Researcher: This site on a hemerythrin domain-containing protein from Oceanospirillales is a strip of leucines and prolines with acidic residues along one edge. How does a minibinder cover the greasy part while satisfying the polar rim?

The target is: MFGFFKRREKQVVADTQPQPMQTQGISYDSGLIDQFHAEHQALLNLFGLIKTSAEKQDFKSVRKNLKKFTSILRGHLLTENVKLYVYLSKELARDSENREIIMTFRREMMQIGKAVNQFVTRYDKEDWTLEMEKNFLGELITIGEVLVHRIEQEESTLYPLYPLYPLYPLYPLYPLYMPEDHYKI

The starting binder is: MTAEEEARALLEEAREAFRDDPEEYRRILRLFDIAAKSAPIVMRAFVKVLKRAIEEQRRRRAAQ

Modeller: It lays helices 2 and 3 across target P160, P163, L164 and L167, while binder R44 and K48 pair with target E97 and D95. All structures and outcomes here are computed predictions, with no assay behind them.

Researcher: The first step changes the binder's R to Y at position 27 and E to A at 55. Is predicted binding up, down or flat?

Modeller: Up, so this becomes the current lead. In helix 2, R27 rested on target L167, whereas Y27 hydrogen-bonds to the target's P163 backbone. The pose shifts and binder R44 loses its salt bridge. Position 55 makes no steady contact either way, so tyrosine is the likelier cause, though it isn't isolated.

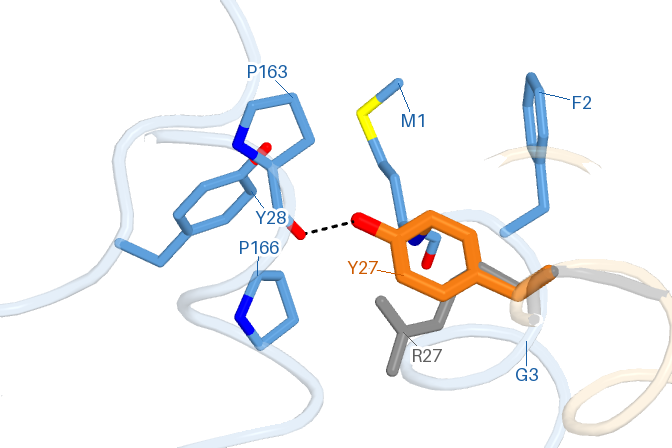
R to Y at 27 near target Y28, P163 and P166, with the old side chain gray, the new orange and the target blue. These views use one predicted model apiece and draw its polar contacts as dashes; the discussion ignores those that don't recur across predictions.

Researcher: How would you label E to Q at position 24, in helix 2?

Modeller: Neutral in the prediction, and the lead stays. Glutamate grazes target L167, and glutamine grazes that and P166. The charge seems to matter little at this fringe.

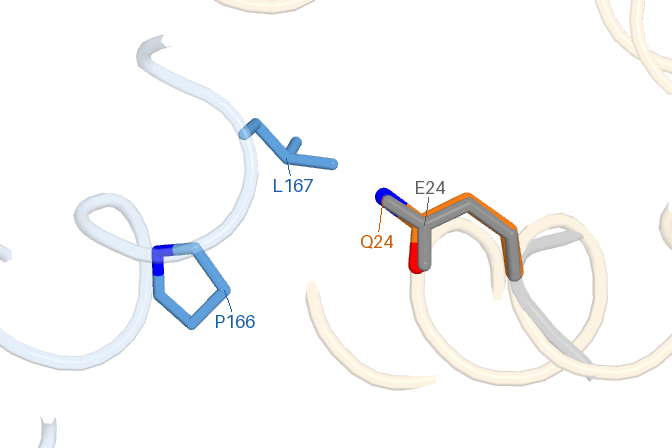
E to Q at 24, with target P166 and L167.

Researcher: Would D to S at position 20 with A to I at 53 bind more weakly or more strongly?

Modeller: More weakly, the model predicts. Loop position 20 has no steady contact before or after. In helix 3, A53 sat against target L167, but isoleucine loses that contact, and binder R52 lets go of target Y168. The branched side chain may fit poorly.

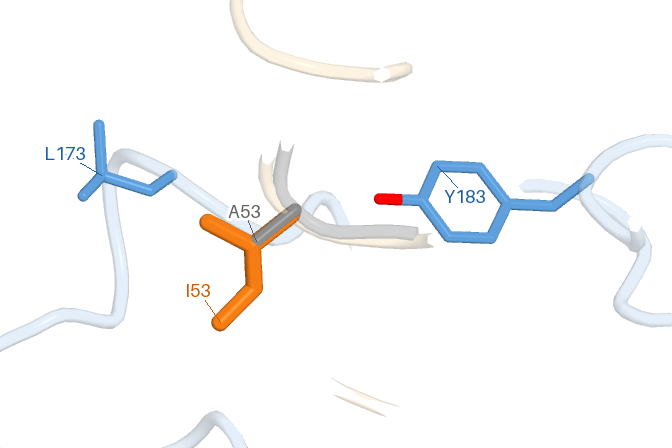
A to I at 53, with target L173 and Y183.

Researcher: Take Y to K at position 27, A to S at 45 and R to K at 52. Upgrade or downgrade?

Modeller: A predicted downgrade. K27 loses the backbone hydrogen bond, and K52 gives up arginine's bond to target Y168. In helix 3, S45 gains a hydrogen bond to target N98, and binder R44 regains its salt bridge, but the losses apparently outweigh these.

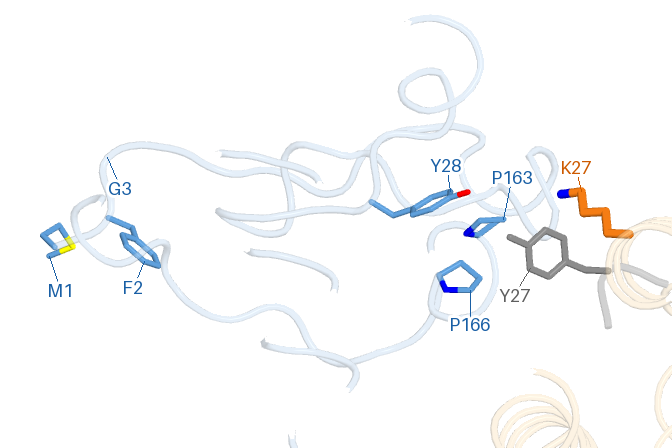
Y to K at 27, with target Y28, P163 and P166.

Researcher: Which way does binding go with A to Y at position 39 and K to L at 48?

Modeller: Far down, as modelled. Loop residue 39 still touches target T157 but loses its backbone-to-backbone hydrogen bond with target S156. In helix 3, leucine cannot replace lysine's salt bridges to target D95 and E97. Either loss could be responsible.

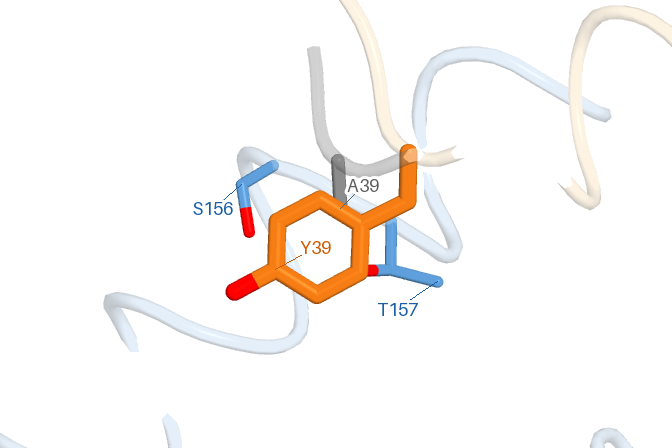
A to Y at 39, with target S156 and T157.

Researcher: What label fits Y to F at position 27, L to R at 31 and A to V at 45?

Modeller: Detrimental, by prediction. F27 lies against target L167, H182 and Y183 but lacks a hydroxyl for the P163 backbone. R31 takes over that bond, at the probable cost of putting a charge where leucine covered nonpolar surface. V45 fits more closely than alanine against target N98, L161 and L164, but its own effect is hidden.

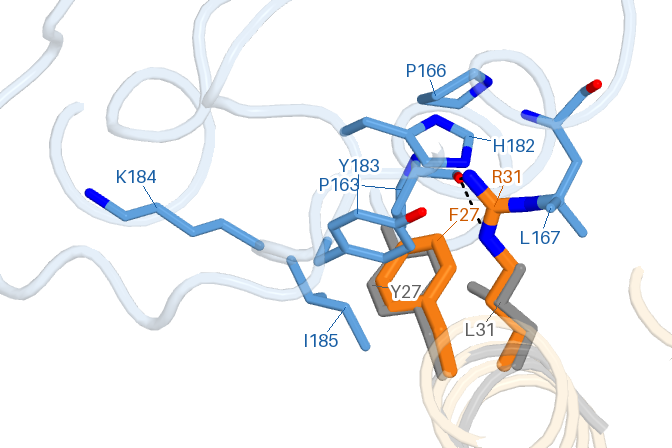
Y to F at 27 and L to R at 31, with target P163, P166, L167, H182 and Y183.

Researcher: Is A to V at position 53 alone weaker or stronger?

Modeller: Weaker, most likely, in the model. Valine keeps target L167 and adds Y171, so contacts don't explain it. Like isoleucine, it branches close to the backbone, which may suit this helix poorly.

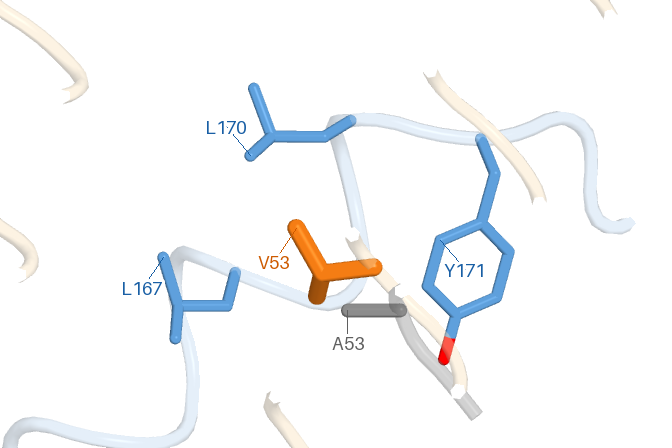
A to V at 53, with target L167, L170 and Y171.

Researcher: Is A to T at position 45 an upgrade or a downgrade?

Modeller: A predicted upgrade, and the new lead. Alanine hardly reached target N98, L161 and L164. Threonine hydrogen-bonds to the asparagine and nestles against both leucines, so its hydroxyl and methyl seem to match this mixed surface. Serine and valine each offered part of that, but came with other mutations.

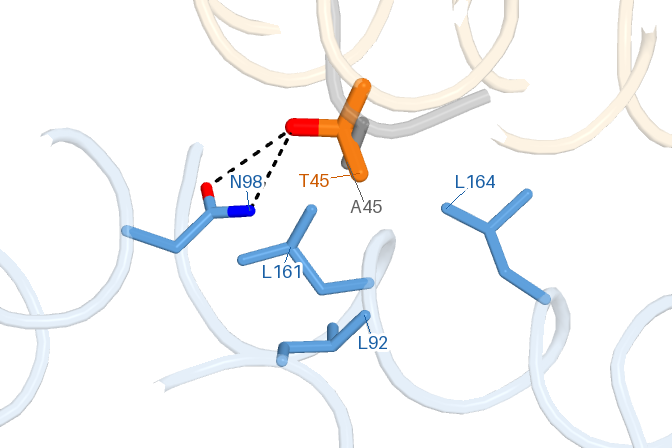
A to T at 45, with target L92, N98, L161 and L164.

Researcher: Now E to L at position 24, L to I at 31 and A to K at 53. Up, down or flat?

Modeller: Predicted binding is up, and all three carry forward. L24 trades a glancing contact with target L167 for packing on target Y183, plausibly a good partner for leucine. I31 keeps target P163, L164 and L167, and K53 still rests on L167. No mutation can be credited alone.

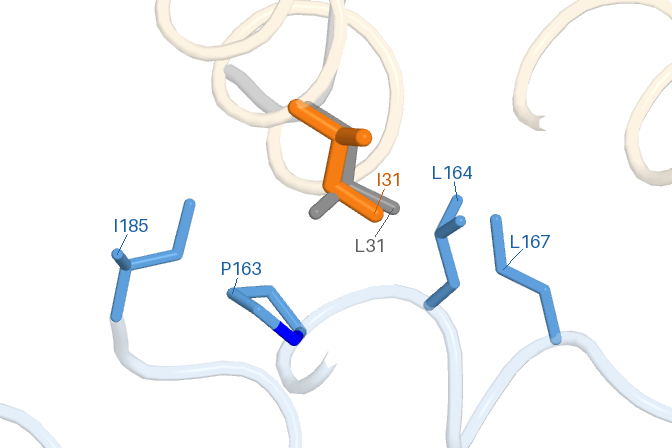
L to I at 31, with target P163, L164, L167 and I185.

Researcher: How do you label I to V at position 41 with K to A at 53?

Modeller: Neutral, as computed, so the current lead stands. At the start of helix 3, valine keeps target E97 and I101 but drops N98, while A53 only brushes target L167. Both positions seem to tolerate trimming.

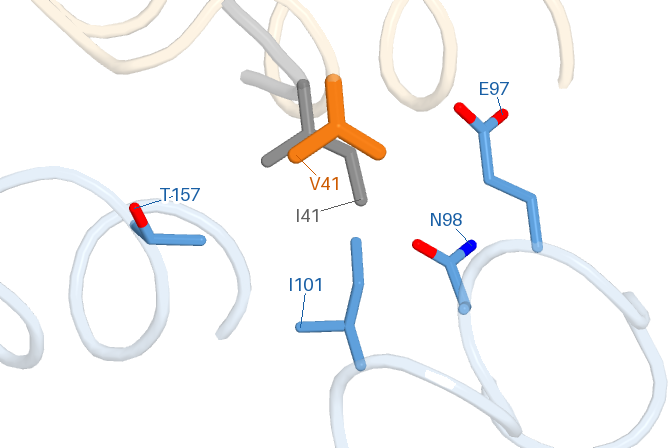
I to V at 41, with target E97, N98, I101 and T157.

Researcher: Weaker or stronger with Y to R at position 27, I to K at 34 and K to A at 53?

Modeller: Much weaker, the prediction says. In the current lead, Y27 hydrogen-bonds to target Y28 and the P163 backbone, and lies against target P166, L167, Y183, K184 and I185. Arginine merely skims P166. In helix 2, K34 keeps target P160 but loses I185, and binder R52 ends up near the like-charged target R94. A53 again loosens on L167, but that was just tolerated, so the new charges are likelier culprits.

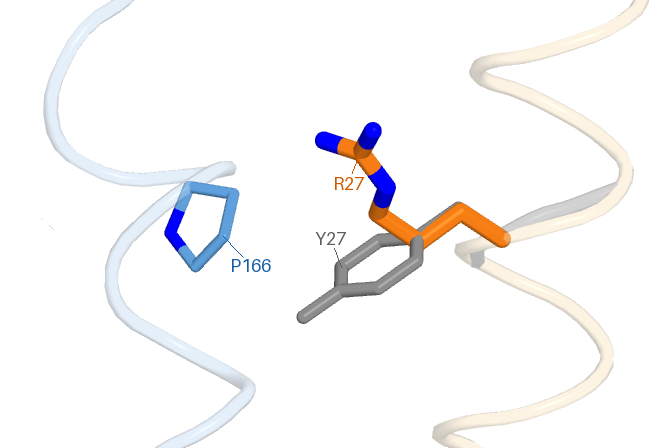
Y to R at 27, with target P166.

Researcher: Upgrade or downgrade for Y to W at position 27 and F to V at 46?

Modeller: A large predicted downgrade. Tryptophan keeps the P163 backbone bond but loses the bond to target Y28 and the packing on L167 and Y183 through I185. In helix 3, the smaller V46 still touches target L164, while binder T45 comes off it. Shape seems to matter at one or both positions.

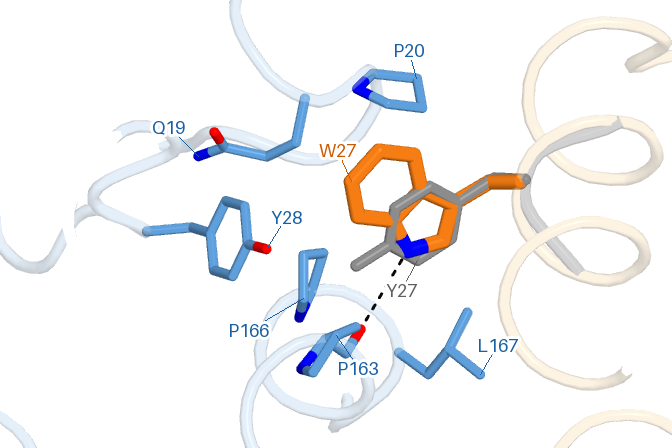
Y to W at 27, with target Y28, P163, P166 and L167.

Researcher: Where does binding go with V to F at position 42, F to W at 46 and K to E at 48?

Modeller: Far down in the prediction, with no reliable pose to read new contacts from. V42 sat among target T157, P160 and L161, and F46 on L164, so larger rings may crowd them. Glutamate at 48 would face the acids that lysine paired with.

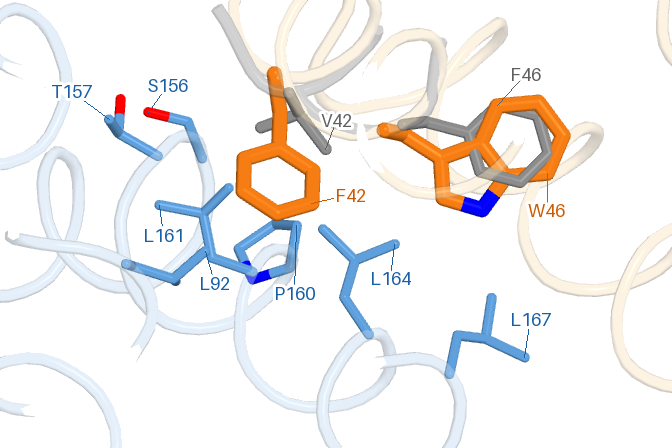
V to F at 42 and F to W at 46, laid onto the earlier pose with target T157, P160, L161 and L164.

Researcher: Your label for I to Y at position 41, R to F at 52 and K to F at 53?

Modeller: Strongly detrimental, as modelled. Y41 keeps target I101 and reaches L161 but leaves E97 and N98. F52 swaps faint contacts with target Y168 and P169 for one with Y171, and F53 stays on target L167. Binder F46 loses target L164, suggesting that the added rings displace helix 3.

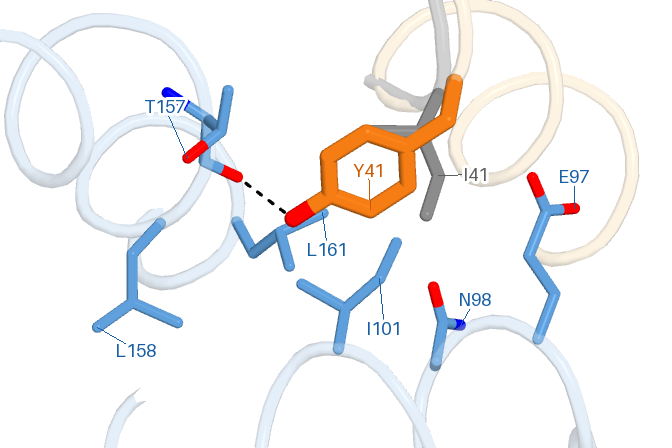
I to Y at 41, with target E97, N98, I101 and L161.

Researcher: Would I to Y at position 34 bind more weakly or more strongly?

Modeller: Far more weakly, the model predicts. Tyrosine keeps target P160 and trades I185 for P163. Binder I28, I31 and V42 lose target L167, P163 and T157 respectively, so the ring probably wedges the surfaces apart.

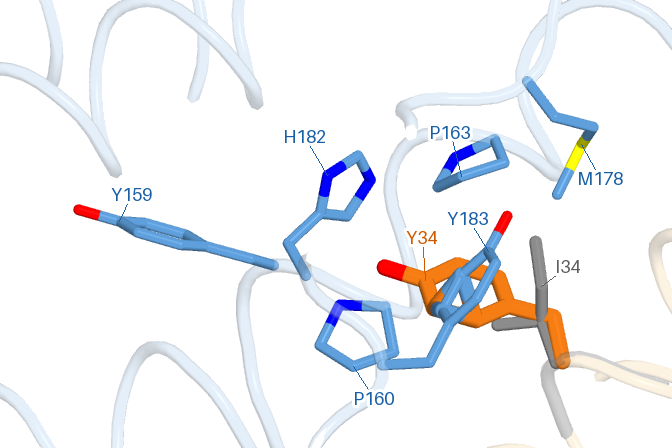
I to Y at 34, with target P160, P163, H182 and Y183.

Researcher: Which design is best overall?

Modeller: The current lead, carrying L24, Y27, I31, T45, K53 and A55. It is predicted to bind far better than the start, with a confidently modelled interface.

Its sequence is: MTAEEEARALLEEAREAFRDDPELYRYILRIFDIAAKSAPIVMRTFVKVLKRKIAEQRRRRAAQ

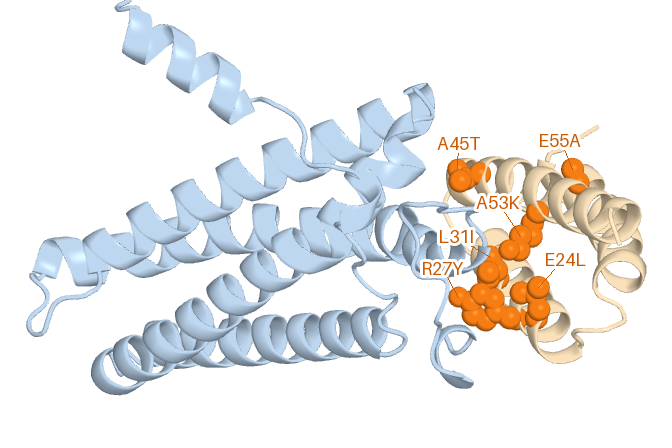
The final complex, with the target pale blue, the binder pale orange and the mutated side chains as orange spheres.

Researcher: So what does this target want from a binder?

Modeller: The predictions favor nonpolar side chains at binder positions 28, 31, 34, 42, 46 and 49 over the target's prolines and leucines, with L24 reaching target Y183. They favor tyrosine at 27 for both packing and hydrogen bonding, and threonine at 45 where target N98 meets the leucines. The best design also keeps A39's backbone bond to target S156, and R44 and K48 facing the acidic rim. Position 41 accepts isoleucine or valine, and 53 lysine or alanine.

They argue against tyrosine at 34 and valine at 53. Less certainly, since those mutations came in groups, they disfavor replacing Y27 or K48, charges at 31 or 34, and bulky rings at 39, 41 or 42.